# Side-chain swaps in a minibinder for a DUF6922 protein

The target is a DUF6922 domain-containing protein from the Parcubacteria group.

Target sequence: MLNNETNKLPSSLRPLVWGLKWSELNISDDKEDIILGVINGGTVEDWKWLRTTYGEDTVRRVLENRLPNEIYPESKNLAKIFFSVNSFRNARRSAN

Starting binder sequence: SAEWLEIILRMMKSNLRTLEKAARGDPGALKSAYYAIQFFRRSEDLFDEVVERMGSEEAEEVLREIRRLIRELEQ

Predicted starting complex, target first:
Amino acid sequence: MLNNETNKLPSSLRPLVWGLKWSELNISDDKEDIILGVINGGTVEDWKWLRTTYGEDTVRRVLENRLPNEIYPESKNLAKIFFSVNSFRNARRSAN
Amino acid sequence: SAEWLEIILRMMKSNLRTLEKAARGDPGALKSAYYAIQFFRRSEDLFDEVVERMGSEEAEEVLREIRRLIRELEQ
Repeated sequence: MLNNETNKLPSSLRPLVWGLKWSELNISDDKEDIILGVINGGTVEDWKWLRTTYGEDTVRRVLENRLPNEIYPESKNLAKIFFSVNSFRNARRSAN
Repeated sequence: SAEWLEIILRMMKSNLRTLEKAARGDPGALKSAYYAIQFFRRSEDLFDEVVERMGSEEAEEVLREIRRLIRELEQ
């Protein structure tokens, strides 16, 4: 089934989620991949789209549960400002 | 709104601080500076718009300094 019910997928997302099949992209099911792609490669306008689409708190929680090496260095600094991210998941936290 | 303009200005200041560290030779800042330049390139039109809408000398100076440091780092 094509993801044609999503009327707000801006075309600017295509290069940001190139590892996913665009015709099957779902705003809800692929939320985490979309957020990561936008944070790492998107414009500020794409970041605003994330805020409108998912809400600031949802984006913050998704990012806070990611390992620091999944997010580019300056993107981490900017996410703390734009989405109020406090910290990222520590890789050693899952040792047990 | 004025709130989101201030948020964007704070992001520009983060880019500027990162570029300043790299420009003064901090080797730990080189990777961050690369990504700050890429973010700036993707967002430059919006940064121009934010500076125009704010109309402040501070915002103008931040944008001017970002451009200067990028030229310096890419020479």

Every structure and every effect on binding described here comes from computer prediction, not from measurement.

Step 1. What happens when the binder takes two swaps, W to F at position 4 and R to L at position 42? W4, in its first helix, rests against the target's K48, while R42, in its second, hydrogen-bonds to the backbone of the target's G41 and G42. Prediction: the pair underperforms the starting design in silico by a wide margin. F4 touches the target's K48 and F82, and L42 shifts to the target's T43. Leucine cannot replace arginine's hydrogen bonds, a plausible cost, though either swap could be responsible.

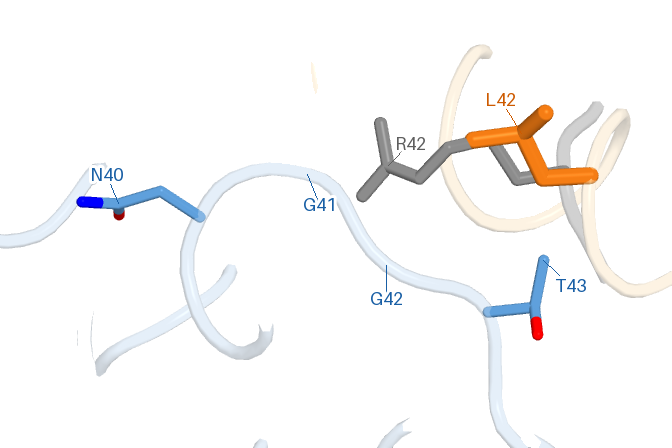
R to L at position 42 near the target's G41, G42 and T43, with the old side chain in gray, the new one in orange and target residues in blue. In every panel, a dashed line is a polar contact in that particular model; the discussion ignores those that don't recur across predictions.

Step 2. What about R to Q at position 42, on its own? The arginine lies along the target's glycine loop and bonds to its backbone. Prediction: this swap underperforms in silico. Q42 settles against the target's T43 without those bonds. Glutamine can donate hydrogen bonds, but it is shorter and uncharged, so the loop probably calls for arginine's reach or charge.

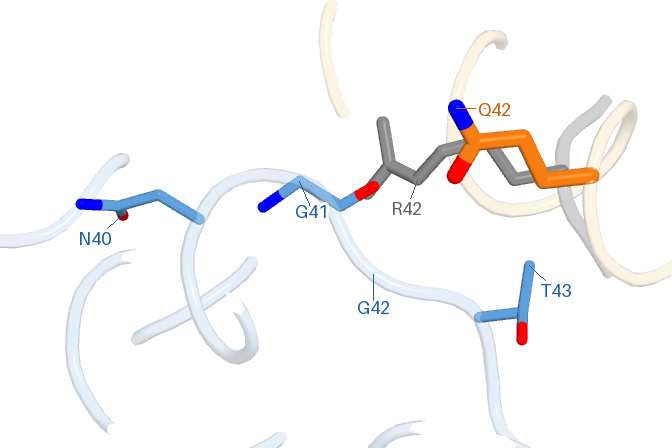
R to Q at position 42, with the target's N40, G41, G42 and T43.

Step 3. How does the binder respond to S to I at position 14 together with K to R at position 31? S14, in the first helix, hydrogen-bonds to the target's E74, and K31, in the second, leans on the target's P73. Prediction: in silico, the variant underperforms badly. R31 keeps the proline contact. I14 meets the target's N77, L78 and I81 but cannot bond to E74, and the binder's neighboring N15 loses its backbone hydrogen bond to that glutamate. Position 14 is the likelier culprit, although this step cannot separate the swaps.

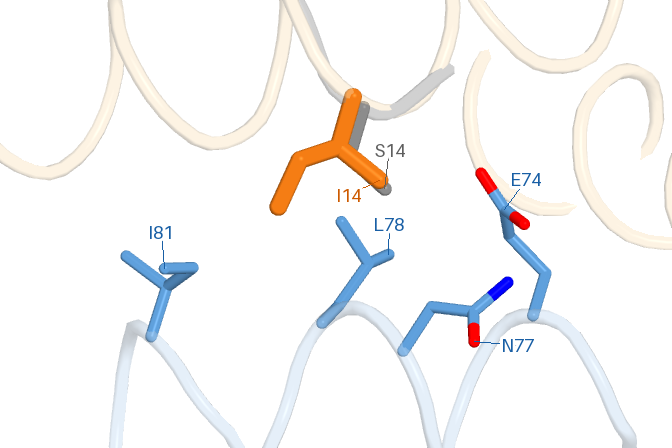
S to I at position 14, with the target's E74, N77, L78 and I81.

Step 4. What comes of I to W at position 7 plus F to Y at position 39? The binder's I7 touches the target's F82, and its F39 sits against the target's V44, W47 and L78. Prediction: the pair heavily underperforms the best design so far in silico. The variant cannot be placed reliably on the target, so its contacts are unknown. Tryptophan adds bulk and tyrosine brings a hydroxyl to a greasy patch, and either might disturb the fit.

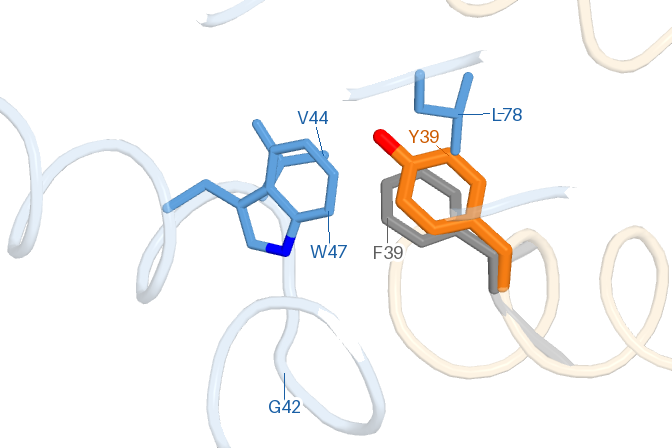
F to Y at position 39, with the variant overlaid on the earlier design's pose beside the target's V44, W47 and L78.

Step 5. Does R to V at position 10 make a difference? The binder's R10 lies against the target's I81. Prediction: valine underperforms arginine in silico. It still touches I81, so the contacts do not explain the drop. One possibility is that valine, which branches close to the backbone, suits the helix less well.

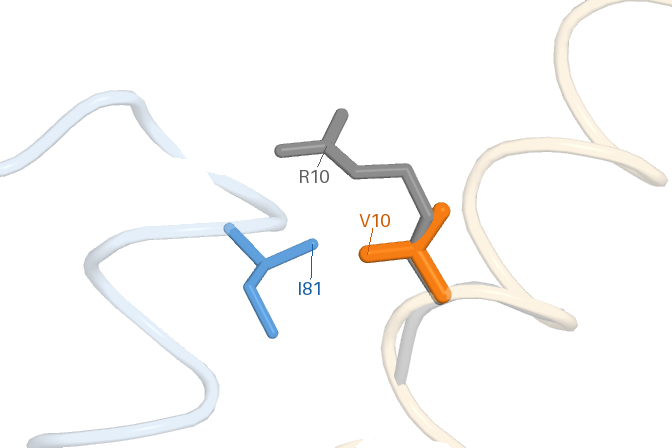
R to V at position 10, beside the target's I81.

Step 6. What does L to F at position 30 do? L30, in the binder's second helix, has no consistent contact with the target. Prediction: the swap outperforms the starting design in silico and is carried forward. F30 has no lasting contact either. Elsewhere, the binder's T18 now nestles against the target's E74, while its I8 leaves the target's V44. Any benefit is presumably indirect, perhaps through how the binder's helices sit together.

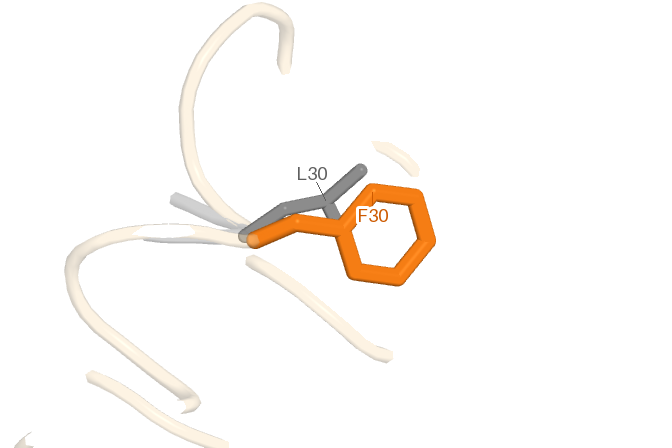
L to F at position 30, with no target residue near enough to be drawn.

Step 7. With F30 in place, how does S to N at position 14 fare? The serine's hydroxyl bonds to the target's E74. Prediction: asparagine underperforms the best design so far in silico, and by a long way. N14 still hydrogen-bonds to E74 and also touches the target's L78 and I81, but the binder's N15 again loses its backbone bond. Offering a hydrogen bond is apparently not enough, and this spot may only have room for a small side chain.

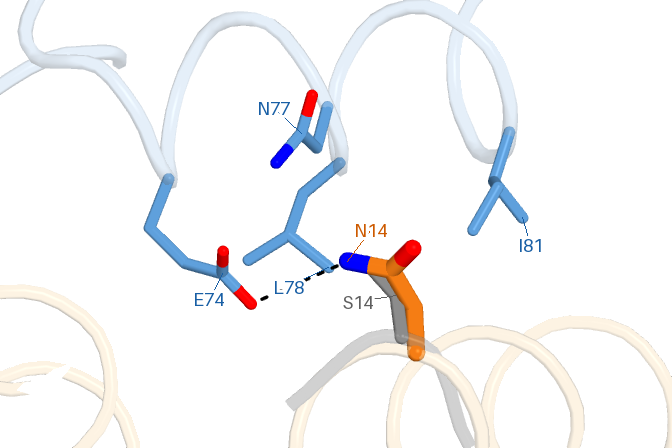
S to N at position 14, with the target's E74, N77, L78 and I81.

Step 8. What is the effect of S to T at position 32? The binder's S32 only grazes the target's P73 and E74. Prediction: the two versions perform about equally in silico, and serine stays. Threonine's extra methyl group makes fuller contact with both residues, which suggests that closer packing here is tolerated but earns little.

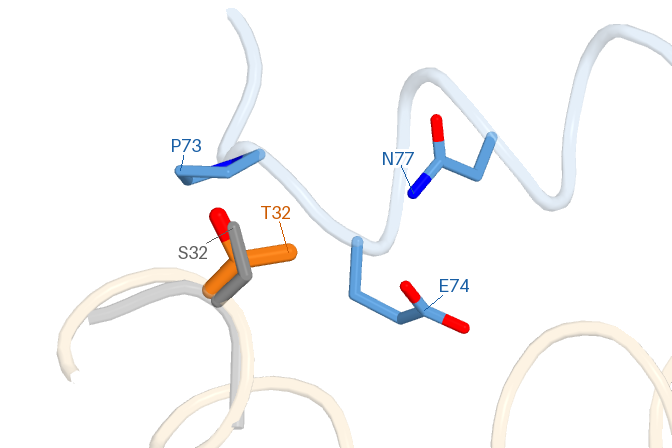
S to T at position 32, with the target's P73, E74 and N77.

Step 9. How does A to P at position 36 play out? A36, in the binder's second helix, sits against the target's E74. Prediction: proline underperforms severely in silico. No dependable binding arrangement emerges. Proline lacks the backbone hydrogen that a helix needs for its internal bonds, so it may distort this stretch of the interface.

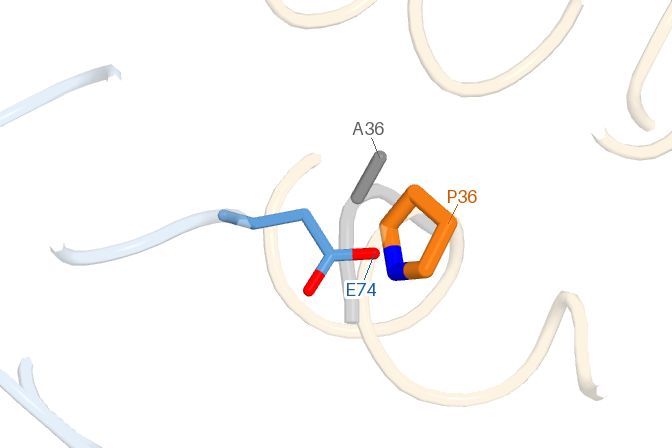
A to P at position 36, beside the target's E74.

Step 10. And A to L at position 36? Alanine meets the target's E74 with just a methyl group. Prediction: this variant also underperforms the best design so far by a wide margin in silico. Its placement is again uncertain. Leucine is comfortable in helices, so the likelier problem is size, with too little room beside E74.

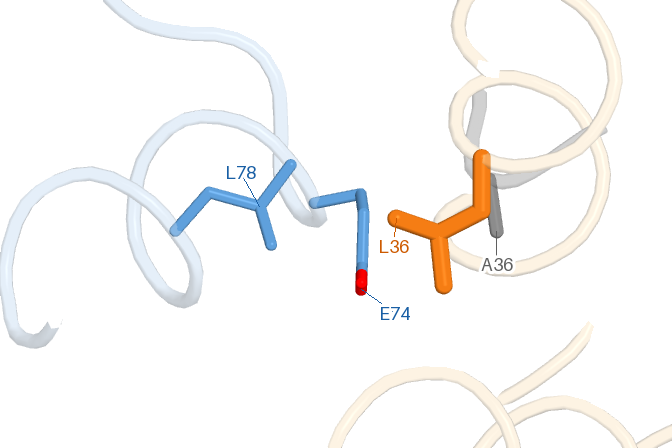
A to L at position 36, with the variant overlaid on the earlier design's pose beside the target's E74 and L78.

Step 11. What follows from S to D at position 14? The binder's serine is an uncharged hydrogen-bond partner for the target's E74. Prediction: the swap underperforms sharply in silico. D14 touches the target's L78 and I81 and puts a negative charge next to E74, while the binder's N15 loses its backbone bond once more. Repulsion probably contributes, but neutral asparagine also fared badly, so crowding may be the shared cause.

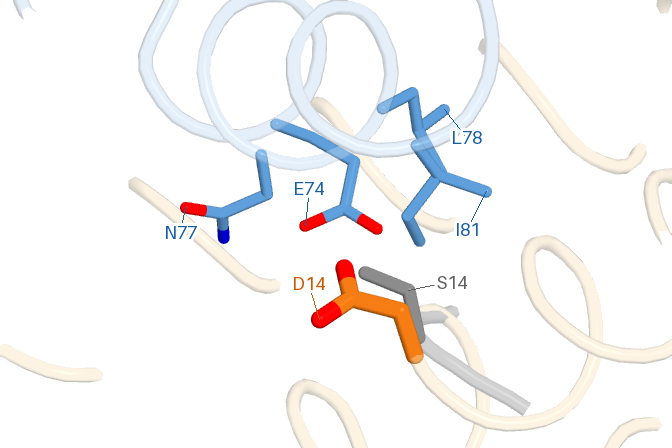
S to D at position 14, with the target's E74, N77, L78 and I81.

Step 12. What if the binder takes M to E at position 11? M11 reaches from the first helix into the target's W47, L78, I81 and F82. Prediction: in silico, glutamate underperforms methionine by a large margin. The modelled complex is too uncertain to read contacts from. Burying a charge among these hydrophobic side chains would mean giving up water with little in return.

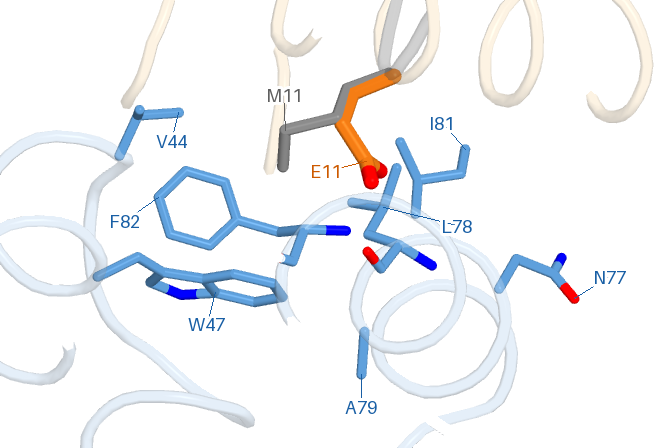
M to E at position 11, with the variant overlaid on the earlier design's pose among the target's W47, L78, I81 and F82.

Step 13. Where does W to Y at position 4 lead? In the best design so far, W4 just brushes the target's K48. Prediction: tyrosine underperforms in silico. Y4 actually makes firmer contact with K48, so the contacts leave the result unexplained. Tryptophan's larger ring system may cover this area better.

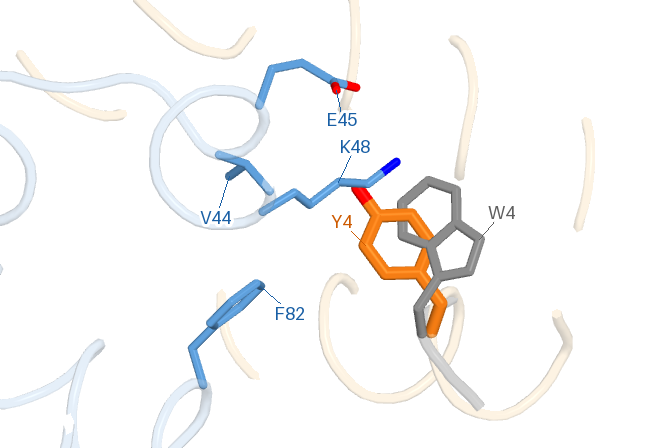
W to Y at position 4, with the target's V44, E45, K48 and F82.

Step 14. Does K to D at position 31 matter? The binder's K31 rests on the target's P73. Prediction: the variant is roughly level with the best design so far in silico, and lysine is kept. D31 makes no regular contact with the target. Since both losing the contact and reversing the charge change so little, this position seems peripheral.

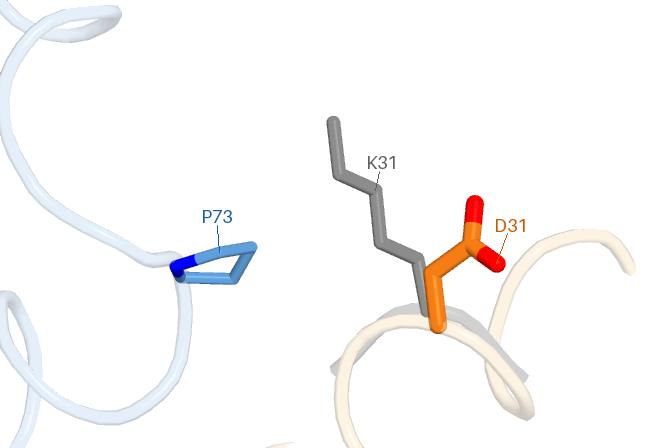
K to D at position 31, near the target's P73.

Step 15. What happens with S to H at position 14 alongside Y to V at position 35? The binder's S14 bonds to the target's E74, and its Y35 lies against the target's Y72 and P73. Prediction: the combination underperforms drastically in silico. It finds no trustworthy position on the target. Histidine may crowd position 14 and valine removes an aromatic surface, but their separate effects are unknown.

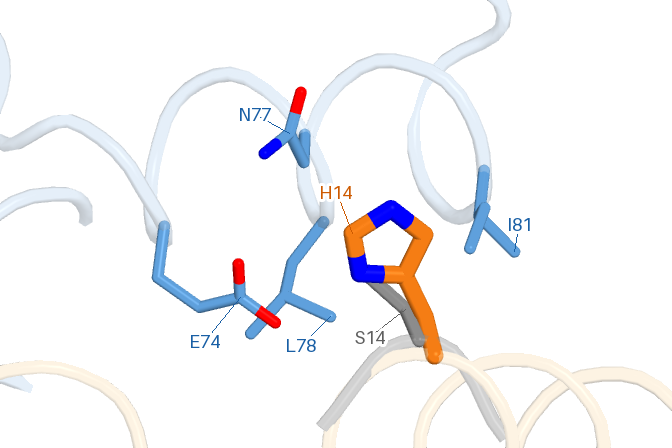
S to H at position 14, with the target's E74, N77, L78 and I81.

Step 16. How does N to L at position 15 compare? The binder's N15 hydrogen-bonds to the target's E74, including through backbone. Prediction: leucine outperforms the best design so far in silico and is kept. Those bonds disappear, and L15 instead tucks against the target's E74 and L78, while the binder's S43 and F47 gain contact with the target's V44. Hydrophobic packing seems to be worth more here than the bonds, so their loss alone probably does not explain the position 14 results.

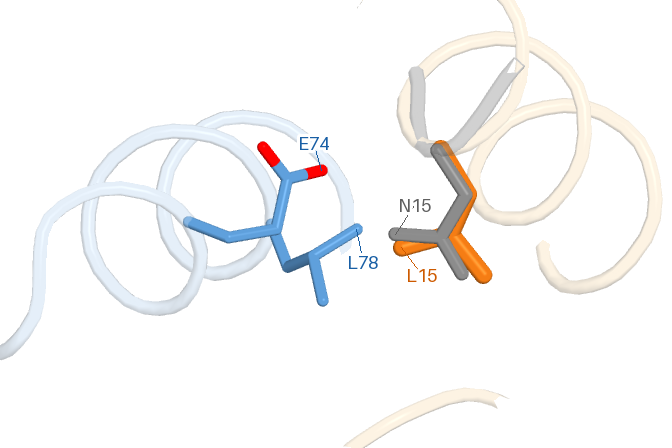
N to L at position 15, with the target's E74 and L78.

Step 17. What results from S to A at position 32 with S to N at position 43? The binder's S32 skims the target's P73 and E74, while its S43 touches the target's V44 and hydrogen-bonds to that residue's backbone. Prediction: together they outperform the best design so far in silico, and both are kept. A32 remains in light contact. N43 preserves the V44 interactions and also reaches the target's T43, though the binder's F47 leaves V44. The added reach may help, as may alanine's preference for helices, but neither swap is tested alone.

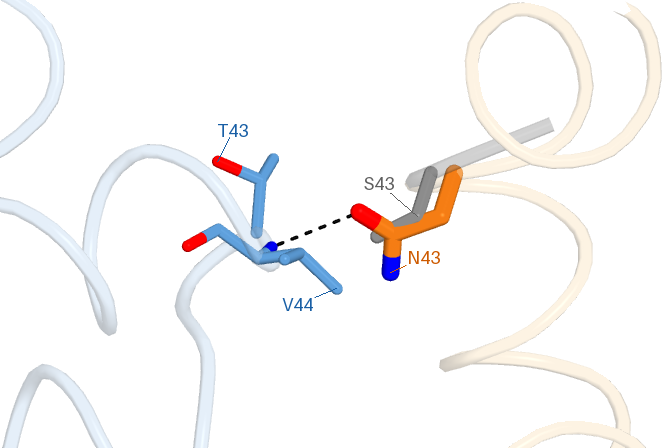
S to N at position 43, with the target's T43 and V44.

The best design overall carries N to L at position 15, L to F at position 30, S to A at position 32 and S to N at position 43. It outperforms the start by a wide margin in silico, and its interface is predicted with confidence.

Final binder sequence: SAEWLEIILRMMKSLLRTLEKAARGDPGAFKAAYYAIQFFRRNEDLFDEVVERMGSEEAEEVLREIRRLIRELEQ

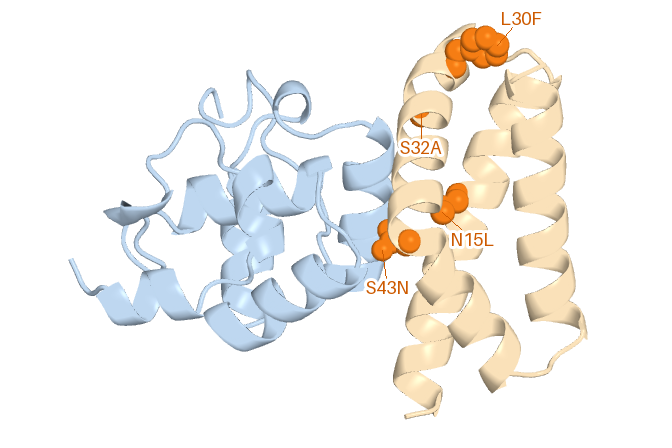
The whole final complex, with the target in pale blue, the binder in pale orange and the side chains that differ from the start as orange spheres.

So what does this target want? The predictions favor hydrophobic side chains against its V44, W47, L78, I81 and F82, supplied by the binder's M11, L15 and F39, with W4 and L46 alongside. Around the target's E74, they favor a small serine at binder position 14 and alanine at 36, while the binder's T18 adds a hydrogen bond and its Y35 covers the target's Y72 and P73. Along the target's G41 to V44, the favored design has R42 and N43 bonding to backbone. Arginine at binder position 10 and phenylalanine at 30 are also preferred, for less obvious reasons, whereas 31 and 32 look tolerant.

The predictions argue against a negative charge at binder position 11 or 14, larger side chains at 14 or 36, proline at 36, and shorter replacements for R42.